The target is an SCP domain-containing protein from Necator americanus.

Target sequence: MYQWAPFFLMLAFCRLGNFQEAPSCPENDQFTLNSTIRKQLYDRISKLSKPLKYDCGLESMGGLALNDPNKNMESLKPKKVLTYYVFGQSGANLERAIRLFVGKYRNEIKKLEKEEHFGCNYINANDKHQFICVFE

Starting minibinder sequence: EEKEFILNIKVKDKDGNERLVELFILQNEDGTFFVDADVPNISDEEKEKIKQTVRETLEKMGYDTDNAVTYDFDGEEEQ

The two are predicted to dock like this:
Amino acid sequence: MYQWAPFFLMLAFCRLGNFQEAPSCPENDQFTLNSTIRKQLYDRISKLSKPLKYDCGLESMGGLALNDPNKNMESLKPKKVLTYYVFGQSGANLERAIRLFVGKYRNEIKKLEKEEHFGCNYINANDKHQFICVFE
Amino acid sequence: EEKEFILNIKVKDKDGNERLVELFILQNEDGTFFVDADVPNISDEEKEKIKQTVRETLEKMGYDTDNAVTYDFDGEEEQ
Repeated sequence: MYQWAPFFLMLAFCRLGNFQEAPSCPENDQFTLNSTIRKQLYDRISKLSKPLKYDCGLESMGGLALNDPNKNMESLKPKKVLTYYVFGQSGANLERAIRLFVGKYRNEIKKLEKEEHFGCNYINANDKHQFICVFE
Repeated sequence: EEKEFILNIKVKDKDGNERLVELFILQNEDGTFFVDADVPNISDEEKEKIKQTVRETLEKMGYDTDNAVTYDFDGEEEQ
């Protein structure tokens, strides 16, 4: 009985071939994103482009750019960068704002072929939900 | 140029209750639309009525409805 267990587990894993662990990042980095928000962004983006892997360094770079008062994106070049700013009132709750951000860029994310990694960040500032994702 | 719209509609859930729902509609730069409906517990028939209402509303506003429209009703995207 148990000598067939590896075979059955192999078949089960093959049927779940798209299963991915939620990404985690060091909590003590300066621009570490809240893990719940990271998971929701990761889950939605990885559905649109399955080869992409999450990168905590790109998350931190995105956070630095979002927290810049002038939104200086020069340090991100030549990486692909997606940003979206939603008013807190018009964007409703944060979960809806995440759906709107990813939905806005769904076609651009699906078309990514050269990029292998991504990281995202978020702030609530200036009465807006503000998102960034950086791809390389 | 992107456009954002809010459309309030009445829907009937599977329990027969009417609810007022706020749809968020985005037009991307390529002219396609994304609709965040956040409307759980509705029938496929009611989903199709919502899609028809959105397309008719966009047409009345002067938008080209030949562009693809993607809907998210409850975390699952459909056309």

Nothing here is measured in a laboratory: every structure and outcome is a computed prediction.

The first variant swaps E to Q at position 4 and F to M at position 34, and it ranks worse than the starting design. Originally, binder loop residue E4 hydrogen-bonds to and rests against target Y84, while binder F34, in the third strand, lies against target G103. Glycine leaves a flat patch on a helix that may suit an aromatic ring. The variant cannot be placed reliably on the target, and either swap could be responsible.

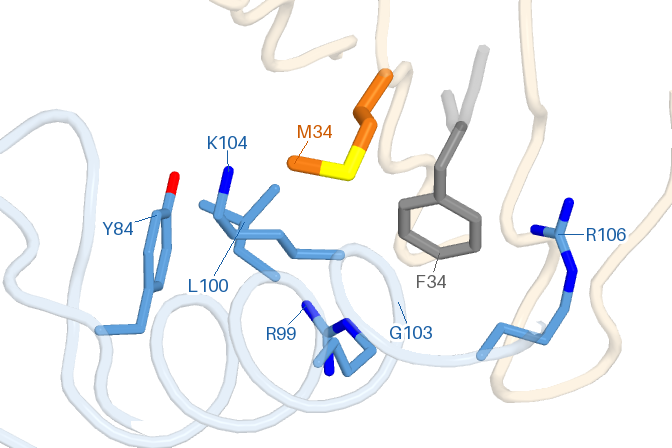
F to M at position 34 is shown near target G103 and K104, with the old side chain gray, the new one orange and target residues blue. The close-ups each come from a single predicted structure, whose polar contacts are dashed; the text goes by what most predictions agree on, which may be fewer bonds.

Swapping D to E at position 38 and G to E at position 75, both in loops, is computed to be unfavorable. Binder D38 forms a salt bridge with target R99, whereas binder G75 only grazes target K47. No dependable binding geometry emerges afterward. The longer acid may fit R99 poorly, or the loop may need glycine's flexibility.

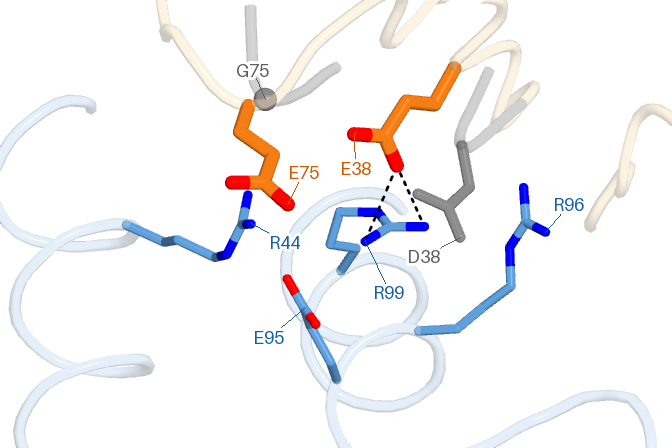
D to E at position 38 and G to E at position 75 appear with target R44, E95, R96 and R99.

A variant with D to Y at position 30 and D to T at position 36 is a poorer predicted binder. Binder loop residue D30 has little contact with target N107, but binder D36, in the third strand, pairs with both target R96 and R99. Threonine cannot form these salt bridges, which is a plausible cause, although the swaps are not separated and the new contacts are uncertain.

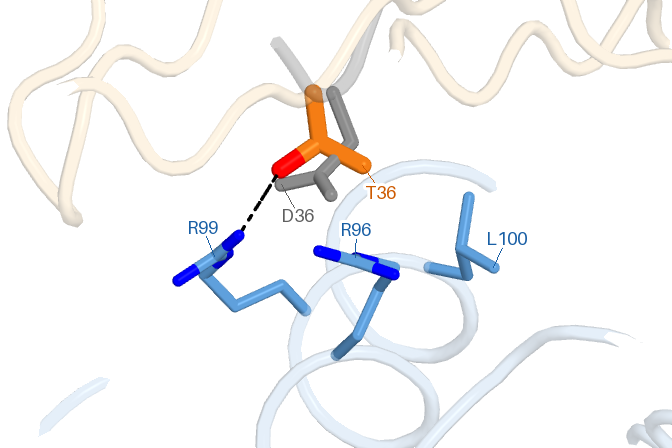
D to T at position 36 is drawn with target R96, R99 and L100.

With T to F at position 70, predicted affinity is lower. Binder T70, in the fourth strand, sits against target R106 and hydrogen-bonds to it. Phenylalanine removes the hydroxyl and adds bulk, either of which might explain why the variant finds no well-defined placement.

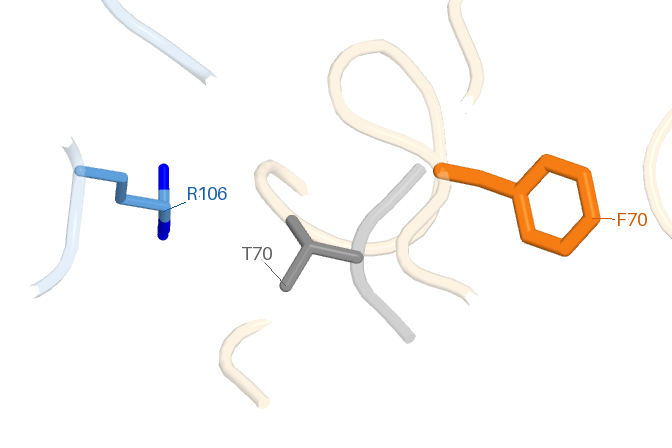
T to F at position 70 is shown beside target R106.

The next variant combines K to D at position 3 with N to R at position 28 and ranks far better than the starting design, becoming the current lead. Binder loop position 3 makes no consistent target contact in either form. In the second strand, binder N28 only brushes target K104, whereas R28 lies against it and hydrogen-bonds to the backbone of target G103. Arginine's longer reach is the likelier source of the gain, though the swap is not isolated. Elsewhere, binder E29 now approaches the like-charged target E108. Binder E2 and D72 lose their salt bridges to target K104 and R44, respectively, and binder T70 no longer rests on target R106.

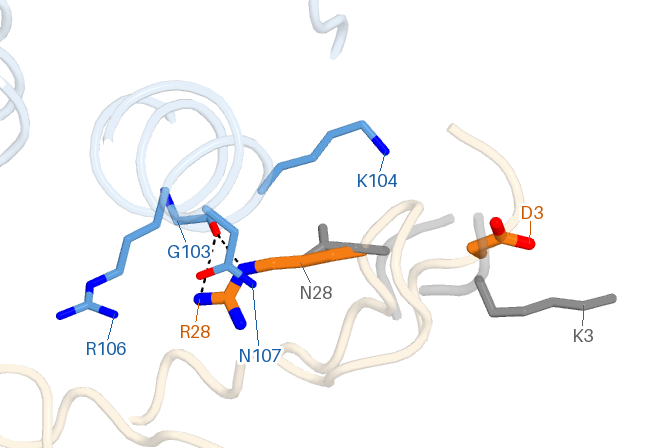
N to R at position 28 and K to D at position 3 appear with target G103, K104, R106 and N107.

On this new background, A to Y at position 37 is predicted to be deleterious. Binder loop residue A37 has a backbone hydrogen bond with target R96, while Y37 makes only marginal contact with it. The large ring may disturb the backbone geometry that this bond needs. A salt bridge gained between binder E22 and target R96 apparently does not compensate.

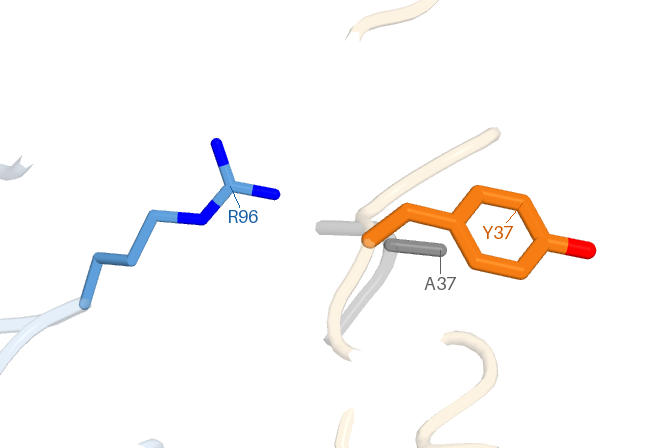
A to Y at position 37 is shown next to target R96.

Swapping L to F at position 26 gives a far poorer predicted binder. Binder L26, in the second strand, nestles against target L100 and K104, whose long side chain offers a nonpolar surface. Phenylalanine is also hydrophobic, yet the variant has no trustworthy binding mode, suggesting that size and shape matter here.

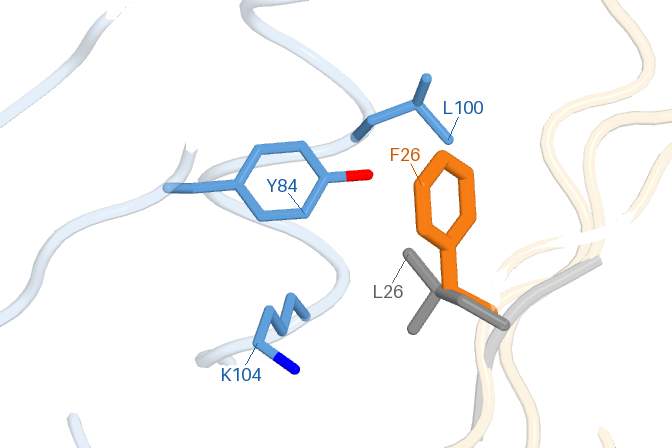
L to F at position 26 is shown with target Y84, L100 and K104, with the variant overlaid on the earlier design's pose.

Together, F to L at position 24 and D to E at position 38 are computed to be strongly unfavorable. From the second strand, binder F24 covers target S90, A92, R96 and L100, while binder D38 pairs with target R99. Leucine may cover that broad patch less well, but the new contacts cannot be assigned. Glutamate at 38 has now appeared in two poorer variants, though never alone.

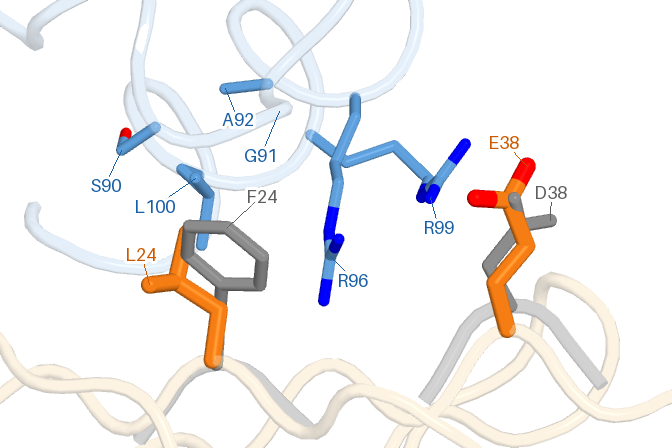
F to L at position 24 and D to E at position 38 appear with target residues including S90, R96, R99 and L100.

Predicted affinity is much lower with L to K at position 26 and E to A at position 29, and the variant's placement is unresolved. Alanine should relieve repulsion between binder E29 and target E108. Lysine, however, brings a charge to the nonpolar contact that binder L26 makes with target L100, close to the positive target K104, making it the more plausible cause.

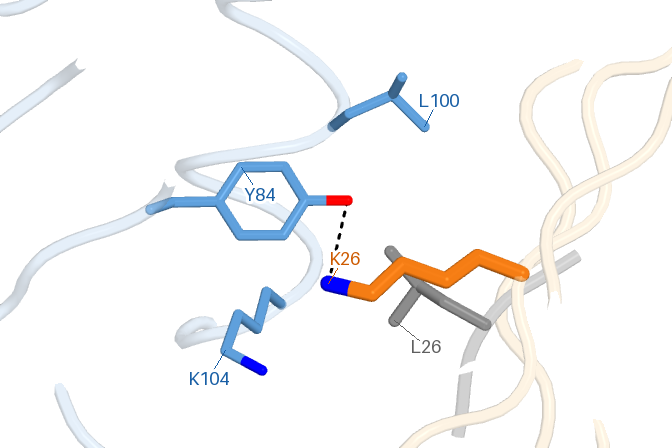
L to K at position 26 is drawn with target Y84, L100 and K104.

The single swap E to P at position 29 is predicted to be beneficial and joins the current lead. Where binder E29 held a negative charge near target E108, P29 fits against target Y105 and E108. Proline probably helps by replacing repulsion with a compact nonpolar contact, and it may also stiffen this loop.

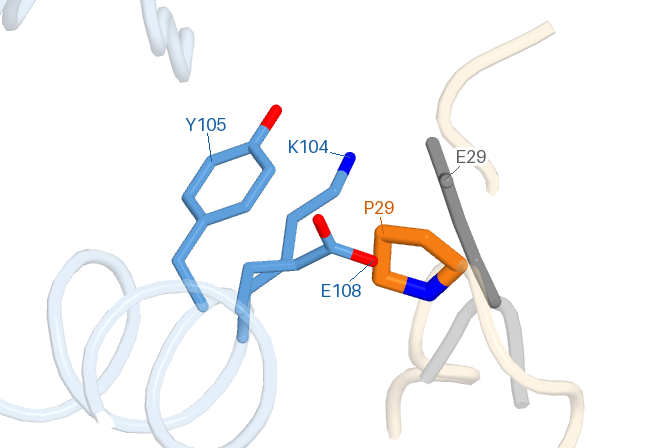
E to P at position 29 is shown with target K104, Y105 and E108.

Combining E to W at position 2 with R to S at position 28 is predicted to be neutral, and neither swap is kept. Binder E2, which in the current lead touches target Y84 and again pairs with target K104, gives way to a tryptophan with no lasting contact. Binder S28 trades arginine's contacts for hydrogen bonds to the target K104 backbone and to target R106. Binder P29 and F34 also gain packing against K104 and R106, respectively, so gains may offset losses.

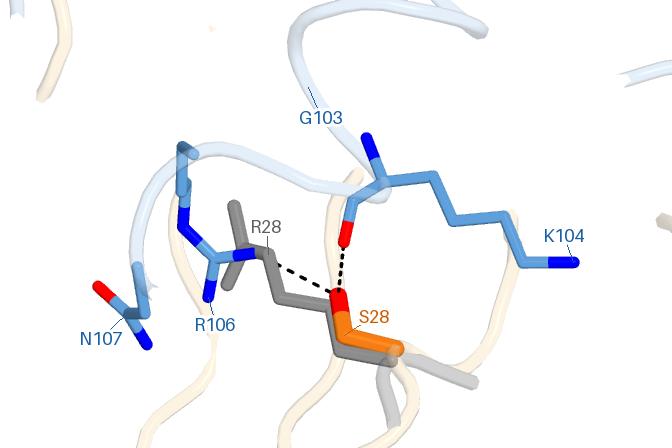
R to S at position 28 appears with target G103, K104, R106 and N107.

The variant with L to Y at position 23 ranks worse. Binder L23, in the second strand, has no persistent target contact, and Y23 only skims target R96. These contacts do not explain the result.

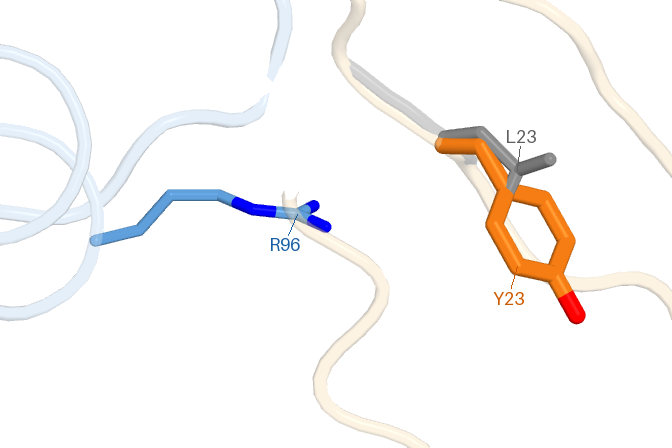
L to Y at position 23 is drawn with target R96.

Swapping D to P at position 36 and E to R at position 77 is computed to be unfavorable. Binder D36 loses its salt bridges to target R96 and R99 and its backbone hydrogen bond with R96, while binder E77 loses its salt bridge to target R106. The binder docks differently, with P36 against target L100 and K104 and R77 grazing target Y84 and Y85. Lost charge pairing may be responsible, and proline also tends to disrupt strands.

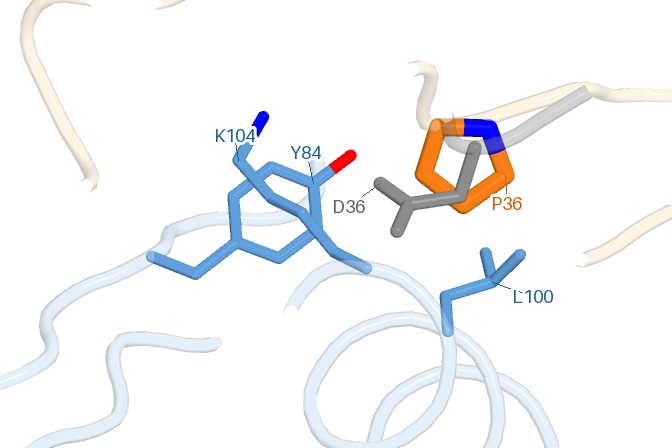
D to P at position 36 is shown with target Y84, L100 and K104, with the old binder overlaid on the new pose.

A variant carrying F to L at position 34 and D to Y at position 36 ranks far worse. Binder L34 still meets target G103 but no longer reaches target L100. Binder Y36 lies against target R96 and R99 without aspartate's salt bridges or backbone hydrogen bond. As the binder shifts, its E22 loses a backbone hydrogen bond with target R96, its F24 leaves target L100, and its P29 leaves target E108. Packing seems a poor substitute for charge pairing here, although the smaller residue at 34 may share the cost.

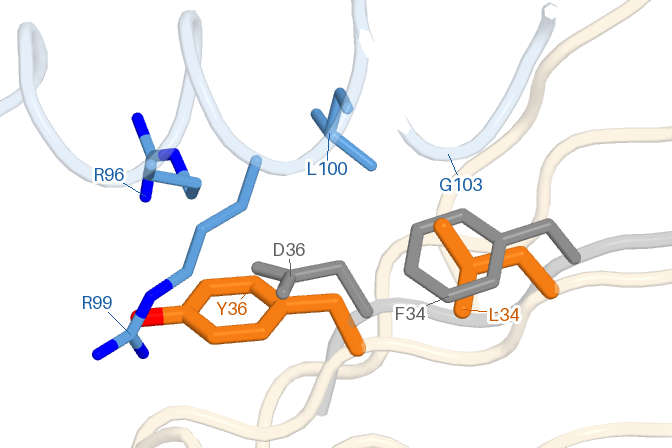
D to Y at position 36 and F to L at position 34 appear with target R96, R99, L100 and G103.

With P to Q at position 29, predicted affinity is lower. Binder Q29 hardly reaches target E108 and lacks proline's contact with target Y105. Since both residues are uncharged, proline's value appears to include its packing or rigidity as well as the absence of repulsion.

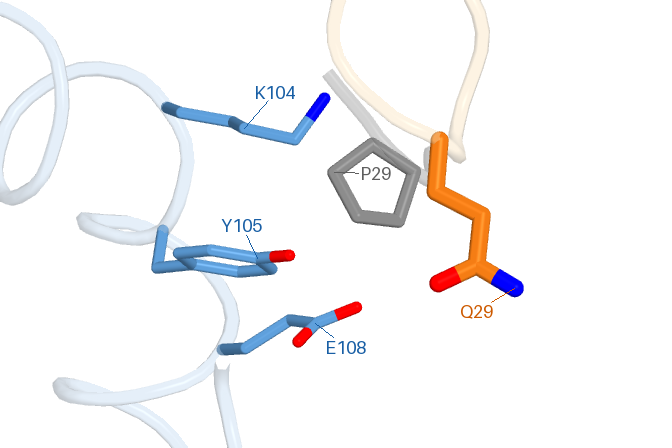
P to Q at position 29 is drawn with target K104, Y105 and E108.

Swapping E to N at position 2 leaves predicted affinity about the same, and the current lead is retained. Binder N2 gives up glutamate's contact with target Y84 and salt bridge with target K104, and only brushes target Y85, V86 and F87. As with tryptophan at this position, the result suggests that the salt bridge contributes little.

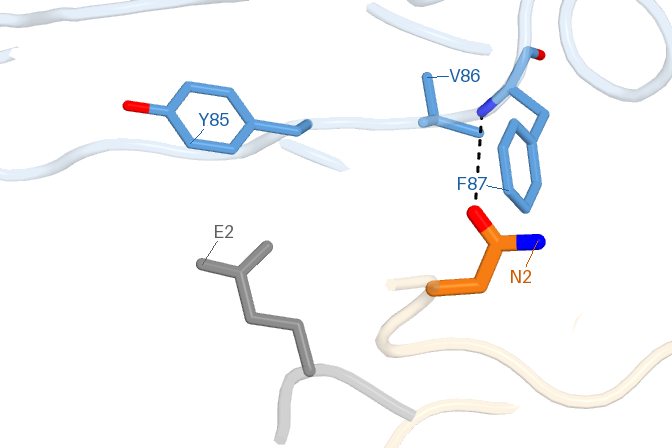
E to N at position 2 is shown with target Y85, V86 and F87, with the old binder superimposed on the new pose.

The swap R to H at position 28 is predicted to be strongly deleterious. Binder H28 keeps arginine's contacts with target G103 and K104, adding a hydrogen bond to the K104 backbone and packing against target R106. Binder F34 and T70 also gain contact with R106, and binder E22 gains a salt bridge with target R96, while F34 loses target L100. That loss may matter, but the contacts do not clearly explain so large a drop.

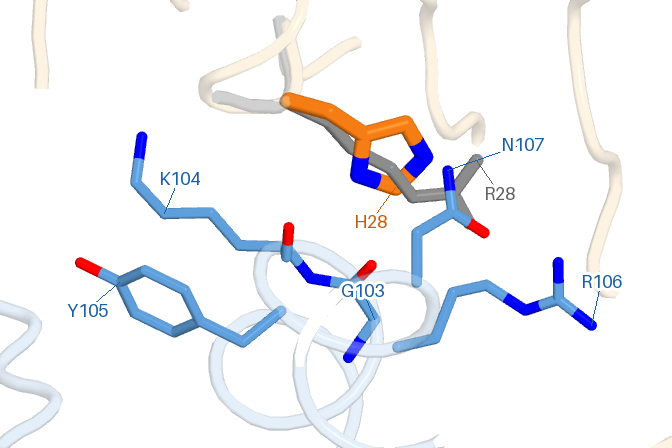
R to H at position 28 appears with target G103, K104, Y105, R106 and N107.

The best design overall carries K to D at position 3, N to R at position 28 and E to P at position 29. It ranks far better than the starting design, and its interface is predicted with confidence.

Final sequence: EEDEFILNIKVKDKDGNERLVELFILQRPDGTFFVDADVPNISDEEKEKIKQTVRETLEKMGYDTDNAVTYDFDGEEEQ

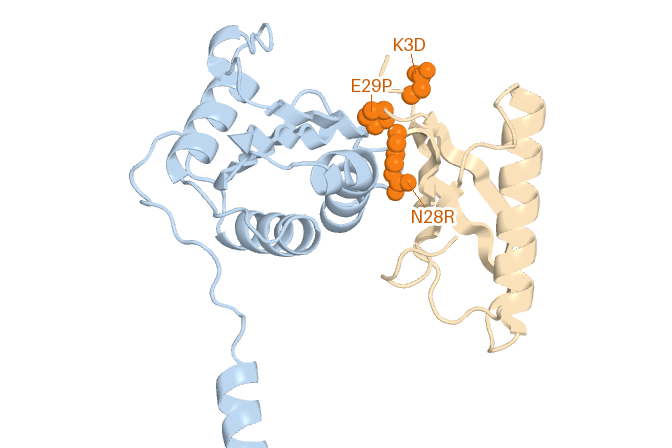
The whole final complex is shown with the target pale blue, the binder pale orange and the side chains that differ from the start as orange spheres.

The predictions favor a binder that lays a nonpolar strand surface across target L100, G103 and K104 and places acids opposite the nearby arginines. Binder F24, L26 and F34 supply that surface, with the clearest evidence for leucine at 26. Binder D36 and D38 engage the target R96 and R99 pair, and binder E77 meets target R106, although these acids are changed only alongside other swaps. Hydrogen bonds from binder E4, E22 and D30 to target Y84, R96 and N107, respectively, round out the interface.

Near the end of the target helix, the predictions favor proline at binder position 29 and arginine at 28, where serine is tolerated in one paired swap. Position 2 is permissive. Single swaps to avoid are phenylalanine at 26 or 70, tyrosine at 23 or 37, glutamate or glutamine at 29, and histidine at 28, which shows that added contacts need not raise predicted affinity. Less directly, the paired swaps argue against a positive charge at 26, losing the aromatic rings at 24 and 34, and replacing either aspartate at 36 or 38.